# Nanobody mutations at a proline-centred site

A proline in a loop is the most distinctive feature of this site. Its ring is rigid and nonpolar, and it has an arginine for a neighbour. The target is an NGN domain-containing protein from Bacteroidales.

Target sequence: MKLKEERAIQSEKLSWYAVYTAPRAEKKVSERFSDVGIEHYLALQKVKRRWSDRIKEVLIPVVNGYIFVHIQDKDFEKVTKIYGAIAFVREGGRPVAIPDCQIENLRLMVEGADEPIEFSVEDFARGESVTITKGPLTGMMGELVEVKGKHKVLIRLERFGSAITTVPVSFIEKVL

The proline is Pro23, between Ala22 and Arg24. Around it lie Tyr20, Tyr66 and Ile86 on strands, Asn64, Gly65 and Val121 in loops, and a second arginine, Arg49. The surface is therefore mixed: greasy and aromatic patches beside polar and positively charged ones.

The binder is a nanobody, numbered sequentially along the chain shown.

Starting binder: EVQLVESGGGLVQAGGSLRLSCVASGINISNNMMAWYRQPPGNERDWVATILPFATLYADSVKGRFTVSRDNAKNTLYLQMNSLEPEDTATYYCWDSSEDIWGQGTLVTVSS

Modelled complex:
């Protein structure tokens, strides 16, 4: 009796996972996920690009070639059957669960950043843990790093890399 | 100016091999997502392979036959194509994510 309830609870737990897509297919795959009711997150940022004599805003993925899905373990095959959803990001032969807080930090950064967000798969040296206490990124936690002589805030995404943006140093406080 | 230039296409018999090159200029490709696409005659452009710093991905139709790689020192992306089939006949394009740009393409023809 209790074993049945525990198995049902565990099988119904939602976790975040990263799914590879073909490049330039992220938006279409997102639409297909929506059509079949798969909860997902595609982080898109507005950037200004100069074309000839014009500046135009475009939406580009913050994390190229990935969509994050929020699913139960039983739904892995359902996801990969969607056209353009190629494979899960795996470690040790299993899809890697992403901590909810990392997805929420990415949402905060995408929604609140005034500066372009850079994504890097490089292994950055660990920076000092900080929290943002002022401005639109208030509540975001990350690491203070220095890139090309400027202070930036970095959030790590489990096994994928780091999202990086510029935040005024006066908005940052050390943790611990 | 940022530019991608493909080369290495040509006529090859079925079962043969070719290696395509994509030389980048005006951009450093070493940490970029880059991809190969192909456009068969009279058809839409199809994804073939993607390279990331720590991963490679392949379309099902080319798995086990094609290998994508890059040489950071030469700023060049490669596609090694083995066991070629007539269905692999297409113009092959290199793509770079950072500038969202394409090369001009290189034609591969596989005869039966």
């Amino acid at each position: 009796m209790k074993l049945k309830e525990e198995r049902a609870i565990q099988s119904e737990k939602l976790s975040w996972y990263a799914v590879y897509t073909a490049p330039r297919a992220e938006k279409k795959v997102s639409e297909r996920f929506s059509d079949v009711g798969i909860e997902h997150y595609l982080a898109l940022q507005k950037v200004k690009r100069r074309w000839s004599d014009r500046i135009k805003e475009v939406l580009i993925p913050v994390v190229n070639g990935y969509i994050f899905v929020h699913i139960q373990d039983k739904d892995f095959e359902k996801v990969t059957k969607i056209y353009g959803a190629i494979a899960f990001v795996r470690e040790g032969g299993r899809p890697v669960a992403i901590p909810d807080c990392q997805i929420e930090n990415l949402r905060l950064m995408v929604e609140g950043a005034d500066e372009p967000i850079e994504f890097s798969v490089e292994d950055f040296a660990r920076g000092e843990s900080v929290t943002i206490t002022k401005g639109p990124l208030t509540g975001m936690m990350g690491e203070l790093v220095e890139v090309k002589g400027k202070h930036k805030v970095l959030i790590r995404l489990e096994r994928f890399g780091s999202a990086i943006t510029t935040v005024p140093v006066s908005f940052i406080e050390k943790v611990l | 100016e940022v530019q991608l230039v493909e080369s290495g296409g040509g006529l090859v018999q079925a079962g043969g091999s070719l290696r395509l090159s994509c030389v980048a200029s005006g951009i450093n490709i070493s940490n970029n997502m880059m991809a190969w696409y192909r456009q068969p005659p009279g058809n839409e452009r199809d994804w073939v392979a993607t390279i990331l710093p720590f991963a490679t991905l392949y379309a099902d139709s080319v798995k086990g036959r094609f290998t994508v790689s890059r040489d950071n020192a030469k700023n060049t992306l490669y596609l090694q194509m083995n066991s070629l089939e007539p269905e692999d006949t297409a113009t092959y394009y290199c793509w770079d994510s950072s500038e969202d740009i394409w090369g001009q393409g290189t034609l591969v023809t596989v005869s039966s």

All structures and binding effects here are calculated by computer; none is measured in a laboratory. Each trial changes the baseline, the best design so far, and a mutation is kept only if the prediction improves.

## Trial 1: Thr50 to Lys

Problem: Thr50 sits in CDR2 of the binder. The baseline has no reliable predicted placement on the target, so its contacts are unknown. What happens when this small polar residue becomes a long, positively charged one?

Solution: The mutation is predicted to be harmful, and Thr50 stays. Lys50 has no dependable placement either. The added positive charge may be unwelcome near a site that already holds arginines, but no contact confirms this.

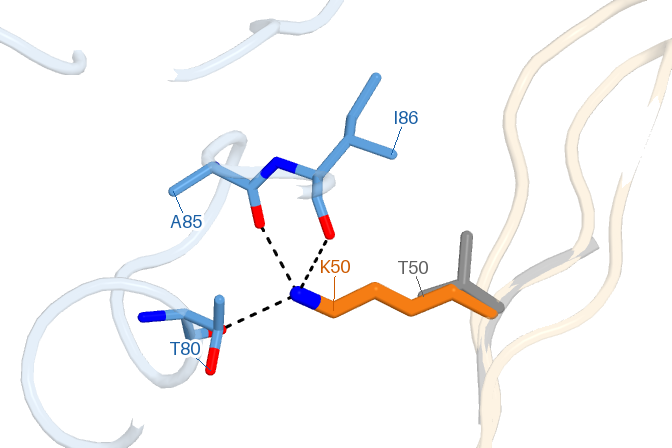
Close-up of the binder's Thr50 to Lys mutation, old side chain gray, new one orange and target residues Thr80, Ala85 and Ile86 blue, with the old binder laid onto the new pose. Each close-up shows one of several predicted models, with close polar atoms joined by dashes; only those that persist from model to model count as bonds in the text.

## Trial 2: Leu57 to Tyr

Problem: Leu57, near the end of CDR2, is a compact greasy side chain whose partners are still uncertain. Can a larger aromatic ring with a hydroxyl take its place?

Solution: Predicted binding is weaker, so the baseline keeps Leu57. Tyr57 settles into no trustworthy position. Its extra bulk is a possible cause, though the model offers no contacts to test the idea.

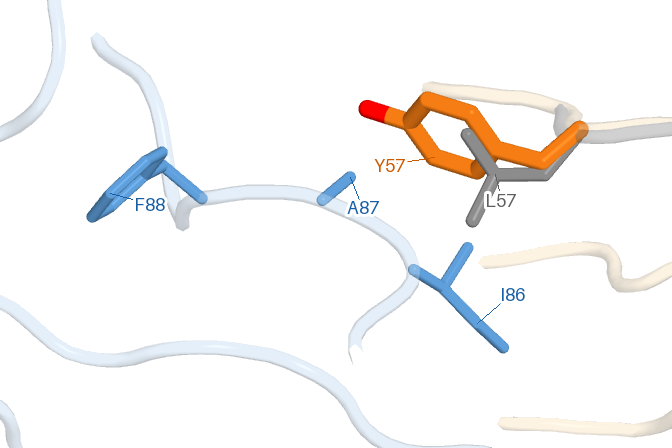
Close-up of the binder's Leu57 to Tyr mutation with target residues Ile86, Ala87 and Phe88, the old binder laid onto the new pose.

## Trial 3: Thr50 to Tyr

Problem: Position 50 changes again, this time from threonine to a big, uncharged aromatic residue. The contacts of Thr50 remain unresolved. Does size without charge fare differently from lysine?

Solution: The mutation is predicted to be roughly neutral, and the baseline is unchanged. Tyr50 has no confident placement, so the contacts cannot say why it makes so little difference.

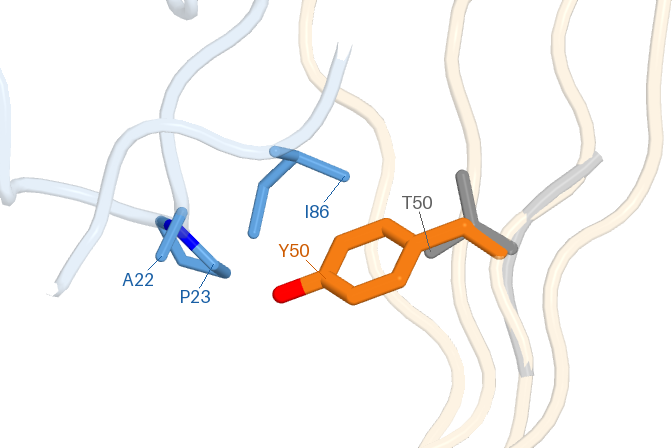
Close-up of the binder's Thr50 to Tyr mutation with target residues Ala22, Pro23 and Ile86, the old binder laid onto the new pose.

## Trial 4: Ser98 to Asn and Asp100 to Asn

Problem: Both residues are in CDR3, and neither has a reliable partner in the baseline model. One mutation enlarges a small polar side chain; the other swaps a negative charge for a neutral amide. Can the loop afford both?

Solution: The pair is predicted to bind more weakly, and neither mutation is carried forward. The new asparagines have no dependable contacts. Losing a negative charge near the target's arginines could hurt, but the two changes cannot be separated.

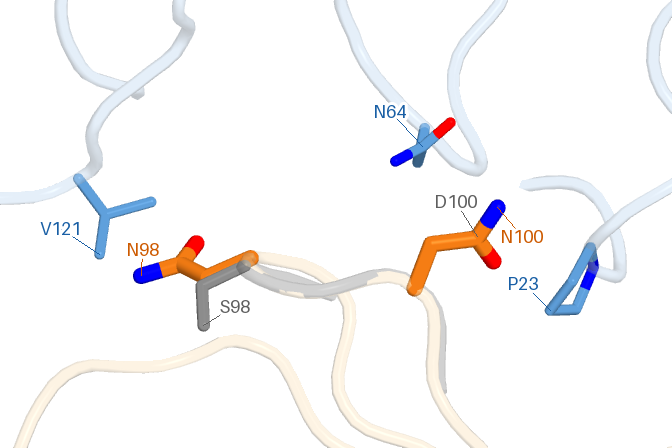
Close-up of the binder's Ser98 to Asn and Asp100 to Asn mutations with target residues Pro23, Asn64 and Val121, the old binder laid onto the new pose.

## Trial 5: Pro53 to Ser and Asp100 to Lys

Problem: In CDR2, rigid Pro53 becomes small, polar serine. In CDR3, Asp100 goes from negative to positive. The baseline contacts of both are unclear. How does the site respond?

Solution: Predicted binding is again weaker, and both original residues stay. No new contact can be trusted. Charge repulsion from the target's arginines is a reasonable suspicion for Lys100, yet the serine may share the blame.

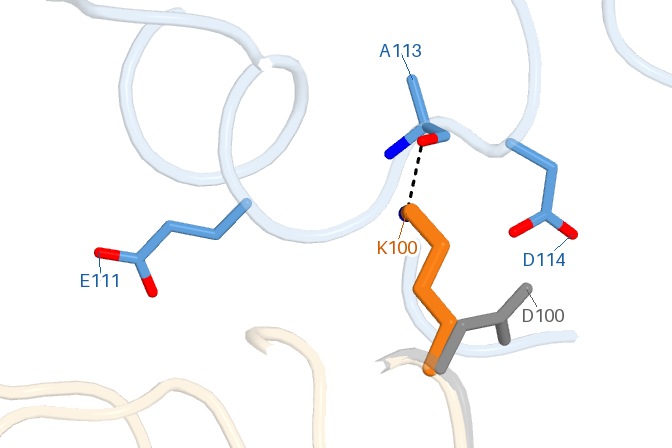
Close-up of the binder's Asp100 to Lys mutation with target residues Glu111, Ala113 and Asp114, the old binder laid onto the new pose.

## Trial 6: Leu52 to Ile

Problem: Leu52 is a greasy CDR2 residue with no settled partner yet. Isoleucine has the same atoms, branched differently. Is shape alone enough to matter?

Solution: It seems so: the mutation is predicted to be harmful, and Leu52 remains. Since Ile52 is equally nonpolar, side-chain shape is the likelier issue, although the uncertain placement leaves this unproven.

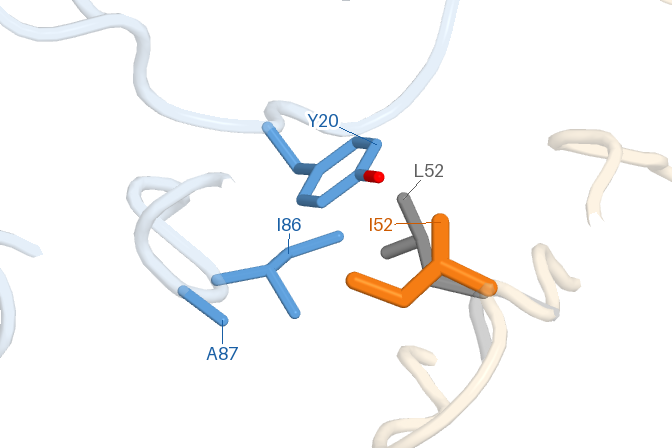
Close-up of the binder's Leu52 to Ile mutation with target residues Tyr20, Ile86 and Ala87, the old binder laid onto the new pose.

## Trial 7: Ser97 to Lys

Problem: Ser97 is a small polar residue in CDR3, its surroundings still unresolved. What does a long, positive side chain do here?

Solution: The variant is predicted to bind more weakly than the baseline, which keeps Ser97. Lys97 finds no reliable position. Its size, its charge or both may be poorly suited to this spot.

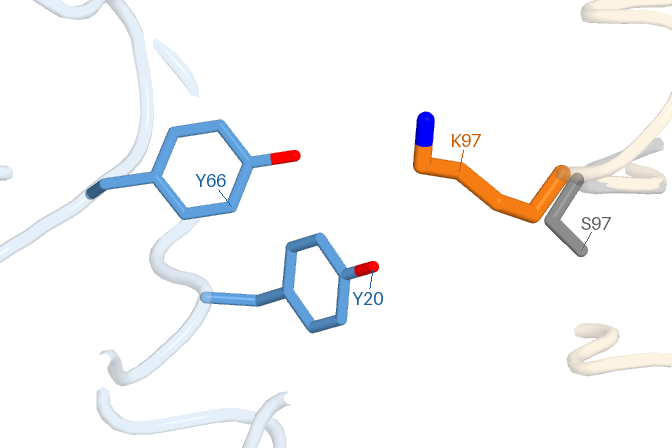
Close-up of the binder's Ser97 to Lys mutation with target residues Tyr20 and Tyr66, the old binder laid onto the new pose.

## Trial 8: Met33 to Gln and Tyr58 to Ala

Problem: Met33, in CDR1, trades a greasy side chain for a polar amide. Tyr58, in CDR2, shrinks from an aromatic ring to a methyl group. Neither has known contacts beforehand. What does the combination do?

Solution: The pair is predicted to be helpful, and both mutations join the baseline. Gln33 now rests against the target's Pro23 and Asn64, while Ala58 has no lasting contact. A polar side chain plausibly suits Asn64, but the gain belongs to the pair.

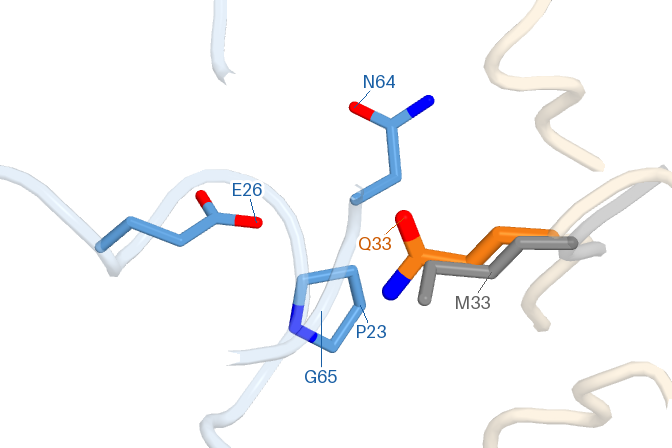
Close-up of the binder's Met33 to Gln mutation with target residues Pro23, Glu26, Asn64 and Gly65.

## Trial 9: Leu57 to Asn and Ser98 to Ile

Problem: The baseline's contacts can now be read. Leu57 lies against the target's Tyr20 and Ile86, and Ser98 only grazes Arg49. Can asparagine replace the first while isoleucine replaces the second?

Solution: Predicted binding is much weaker, so both mutations are dropped. Neither new residue has a confident placement. Putting a polar amide beside greasy Ile86 is a likely part of the problem, though the isoleucine could contribute.

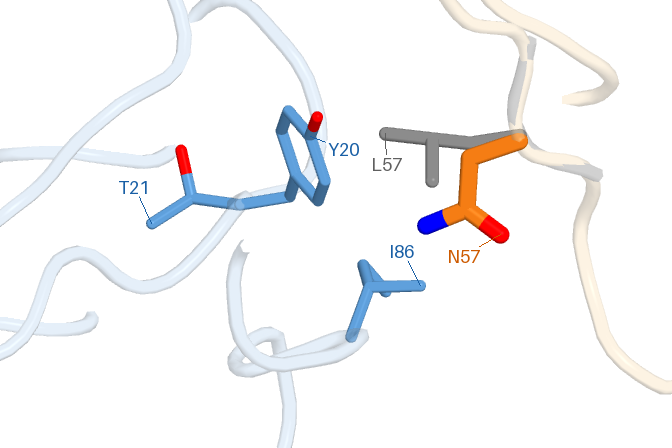
Close-up of the binder's Leu57 to Asn mutation with target residues Tyr20, Thr21 and Ile86, the variant laid onto the earlier design's pose.

## Trial 10: Ser97 to Ala

Problem: Ser97 makes only slight contact with the target's Arg49 and Asn64. Alanine removes its hydroxyl and leaves a small nonpolar side chain. Is the hydroxyl needed?

Solution: Apparently not. The mutation is predicted to bind more tightly, and Ala97 enters the baseline. It sits more firmly against Asn64, while the slight touch on Arg49 disappears. Small size probably suits this position.

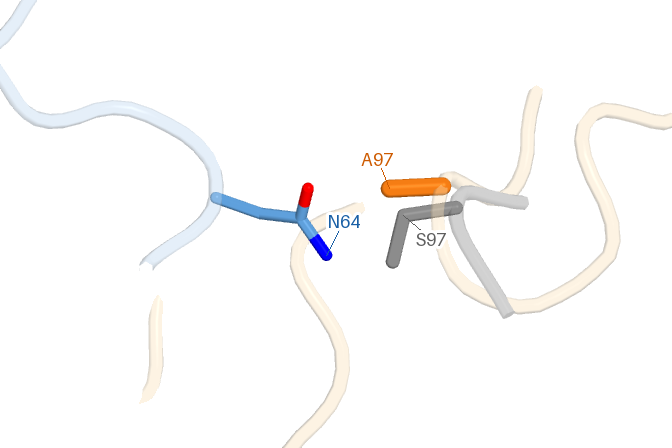
Close-up of the binder's Ser97 to Ala mutation with target residue Asn64.

## Trial 11: Leu57 to Gln

Problem: Leu57 still covers the target's Tyr20 and Ile86. Glutamine is similar in length but polar. Does length compensate for lost greasiness?

Solution: The change is predicted to be severely harmful, and leucine stays. Gln57 has no dependable contacts. With no second mutation involved, the result supports the inference that a polar amide is a poor match for this greasy patch.

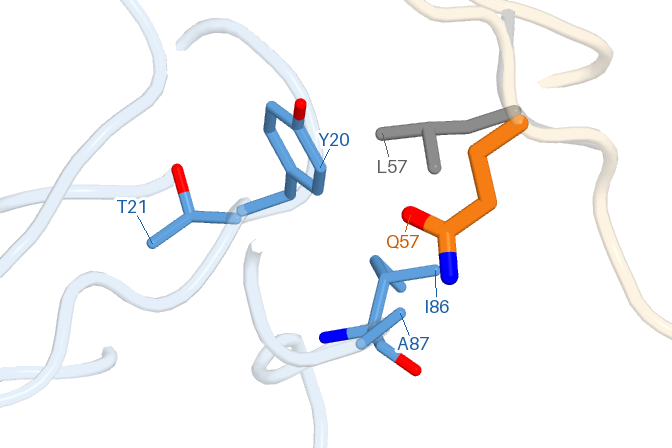
Close-up of the binder's Leu57 to Gln mutation with target residues Tyr20, Thr21, Ile86 and Ala87, the variant laid onto the earlier design's pose.

## Trial 12: Ala55 to Leu

Problem: Ala55, in CDR2, rests against the target's Tyr20. Would a larger greasy side chain cover more of that ring?

Solution: Predicted binding is far weaker, so Ala55 is retained. The confident placement is lost along with the contact to Tyr20. Leucine is probably too bulky for the space available.

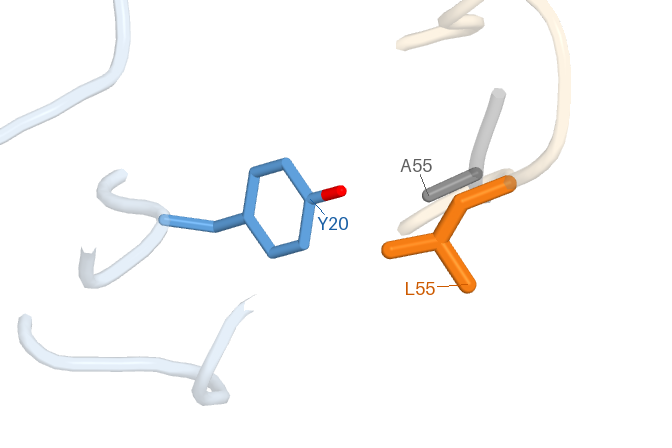
Close-up of the binder's Ala55 to Leu mutation with target residue Tyr20.

## Trial 13: Ala55 to Gly

Problem: The same alanine, still touching Tyr20, now loses its methyl group. Is smaller safer than larger?

Solution: No: this variant too is predicted to bind much more weakly, and the baseline stands. Gly55 has no reliable contact. Glycine offers no side chain to meet Tyr20 and also loosens the backbone, either of which may matter.

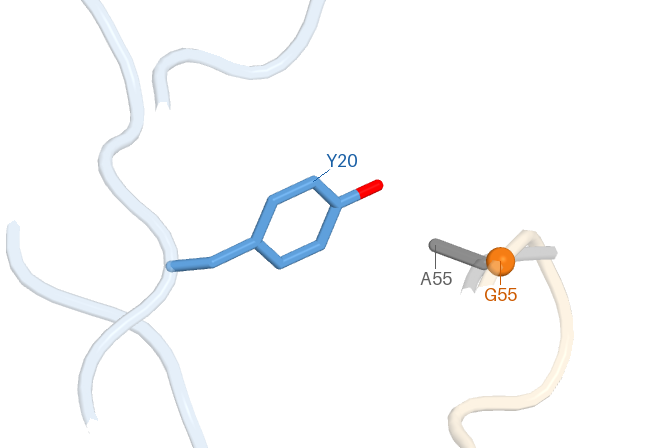
Close-up of the binder's Ala55 to Gly mutation with target residue Tyr20, the variant laid onto the earlier design's pose.

## Trial 14: Asn31 to Lys and Gln33 to Met

Problem: Both positions are in CDR1. Asn31 touches the target's Val121, and Gln33 touches Asn64. One mutation adds a positive charge; the other restores the original methionine. Does the interface tolerate them together?

Solution: The pair is predicted to be strongly harmful, and neither is kept. Both contacts lose their confident placement. A charge beside nonpolar Val121 and a greasy chain beside polar Asn64 both look like poor matches, but their shares cannot be divided.

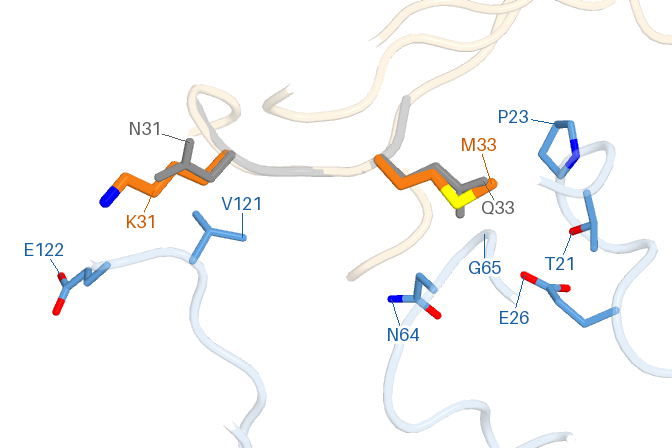
Close-up of the binder's Asn31 to Lys and Gln33 to Met mutations with target residues Thr21, Pro23, Glu26, Asn64, Gly65, Val121 and Glu122, the variant laid onto the earlier design's pose.

## Trial 15: Thr50 to Ala

Problem: Thr50 can now be seen against the target's Pro23. Alanine keeps the position small but removes the hydroxyl. Does that help or hurt?

Solution: The mutation is predicted to be greatly helpful, and Ala50 joins the baseline. It still touches Pro23, while the binder's Leu52 gains contact with the target's Gly65. A small nonpolar side chain suits proline, although these modest changes do not fully explain so large an effect.

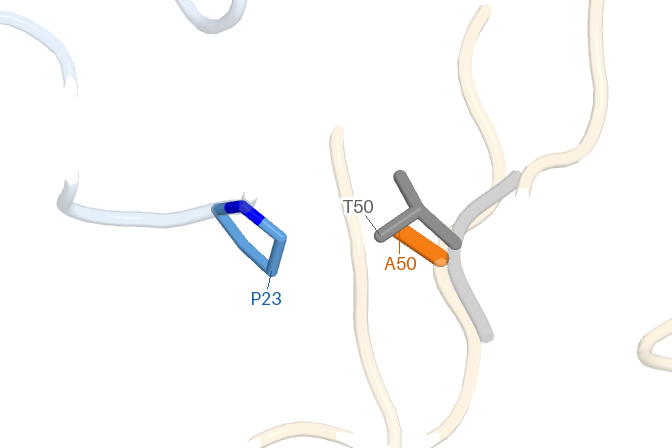
Close-up of the binder's Thr50 to Ala mutation with target residue Pro23.

## Trial 16: Met34 to Asn

Problem: Met34, in CDR1, has no steady contact with the target. Does making it polar change anything?

Solution: The mutation is predicted to be harmless but no improvement, so Met34 stays. Asn34 makes no steady contact either, which fits the flat result.

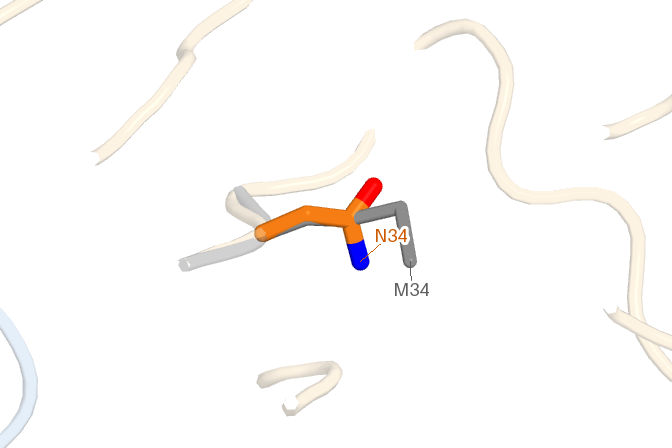
Close-up of the binder's Met34 to Asn mutation, with no target residue close enough to be drawn.

## The final design

The best design is the baseline from Trial 15, carrying Gln33, Ala50, Ala58 and Ala97. It is predicted to bind far more tightly than the starting binder, with a confident interface.

Final binder: EVQLVESGGGLVQAGGSLRLSCVASGINISNNQMAWYRQPPGNERDWVAAILPFATLAADSVKGRFTVSRDNAKNTLYLQMNSLEPEDTATYYCWDASEDIWGQGTLVTVSS

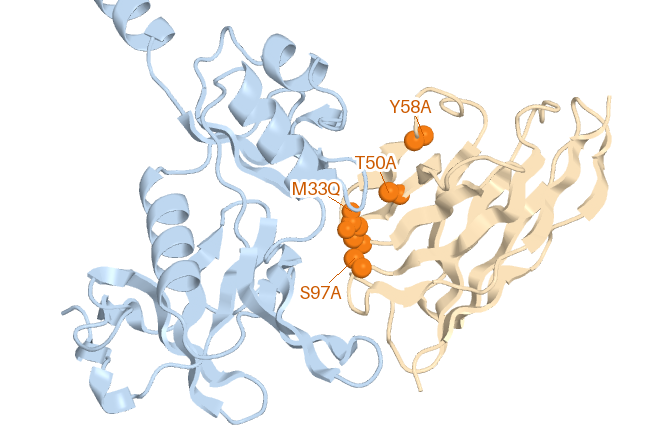
The whole final complex, target pale blue and binder pale orange, with side chains that differ from the start shown as orange spheres.

## What this target wants from a binder

The predictions favor a snug, mostly nonpolar surface around the target's Pro23. The binder's Ala35, Trp47, Ala50 and Trp95 all touch it, and the side chain of Tyr37 hydrogen-bonds to its backbone. Position 50 is best small and nonpolar; lysine there is predicted to be harmful and tyrosine merely neutral.

Beside Tyr20 and Ile86, position 57 calls for leucine: tyrosine and glutamine both fare worse, as does asparagine in a pair. Leu52 is also favored over isoleucine, and position 55 wants exactly alanine, neither larger nor smaller. Near Asn64, a small Ala97 is preferred, and Gln33 looks suitable, though it is only ever tested alongside another mutation.

Arg24 calls for a negative charge and aromatic cover. In the final model, Asp100 forms a salt bridge with it, and Trp95 and Trp102 lie against it. Replacing Asp100 coincides with weaker predicted binding twice, each time with a second change. Asn31, Pro53 and Phe54 meet Val121, but no trial isolates any of them.

The things to avoid are polar amides at position 57, added positive charge at positions 50 and 97, and any resizing of Ala55.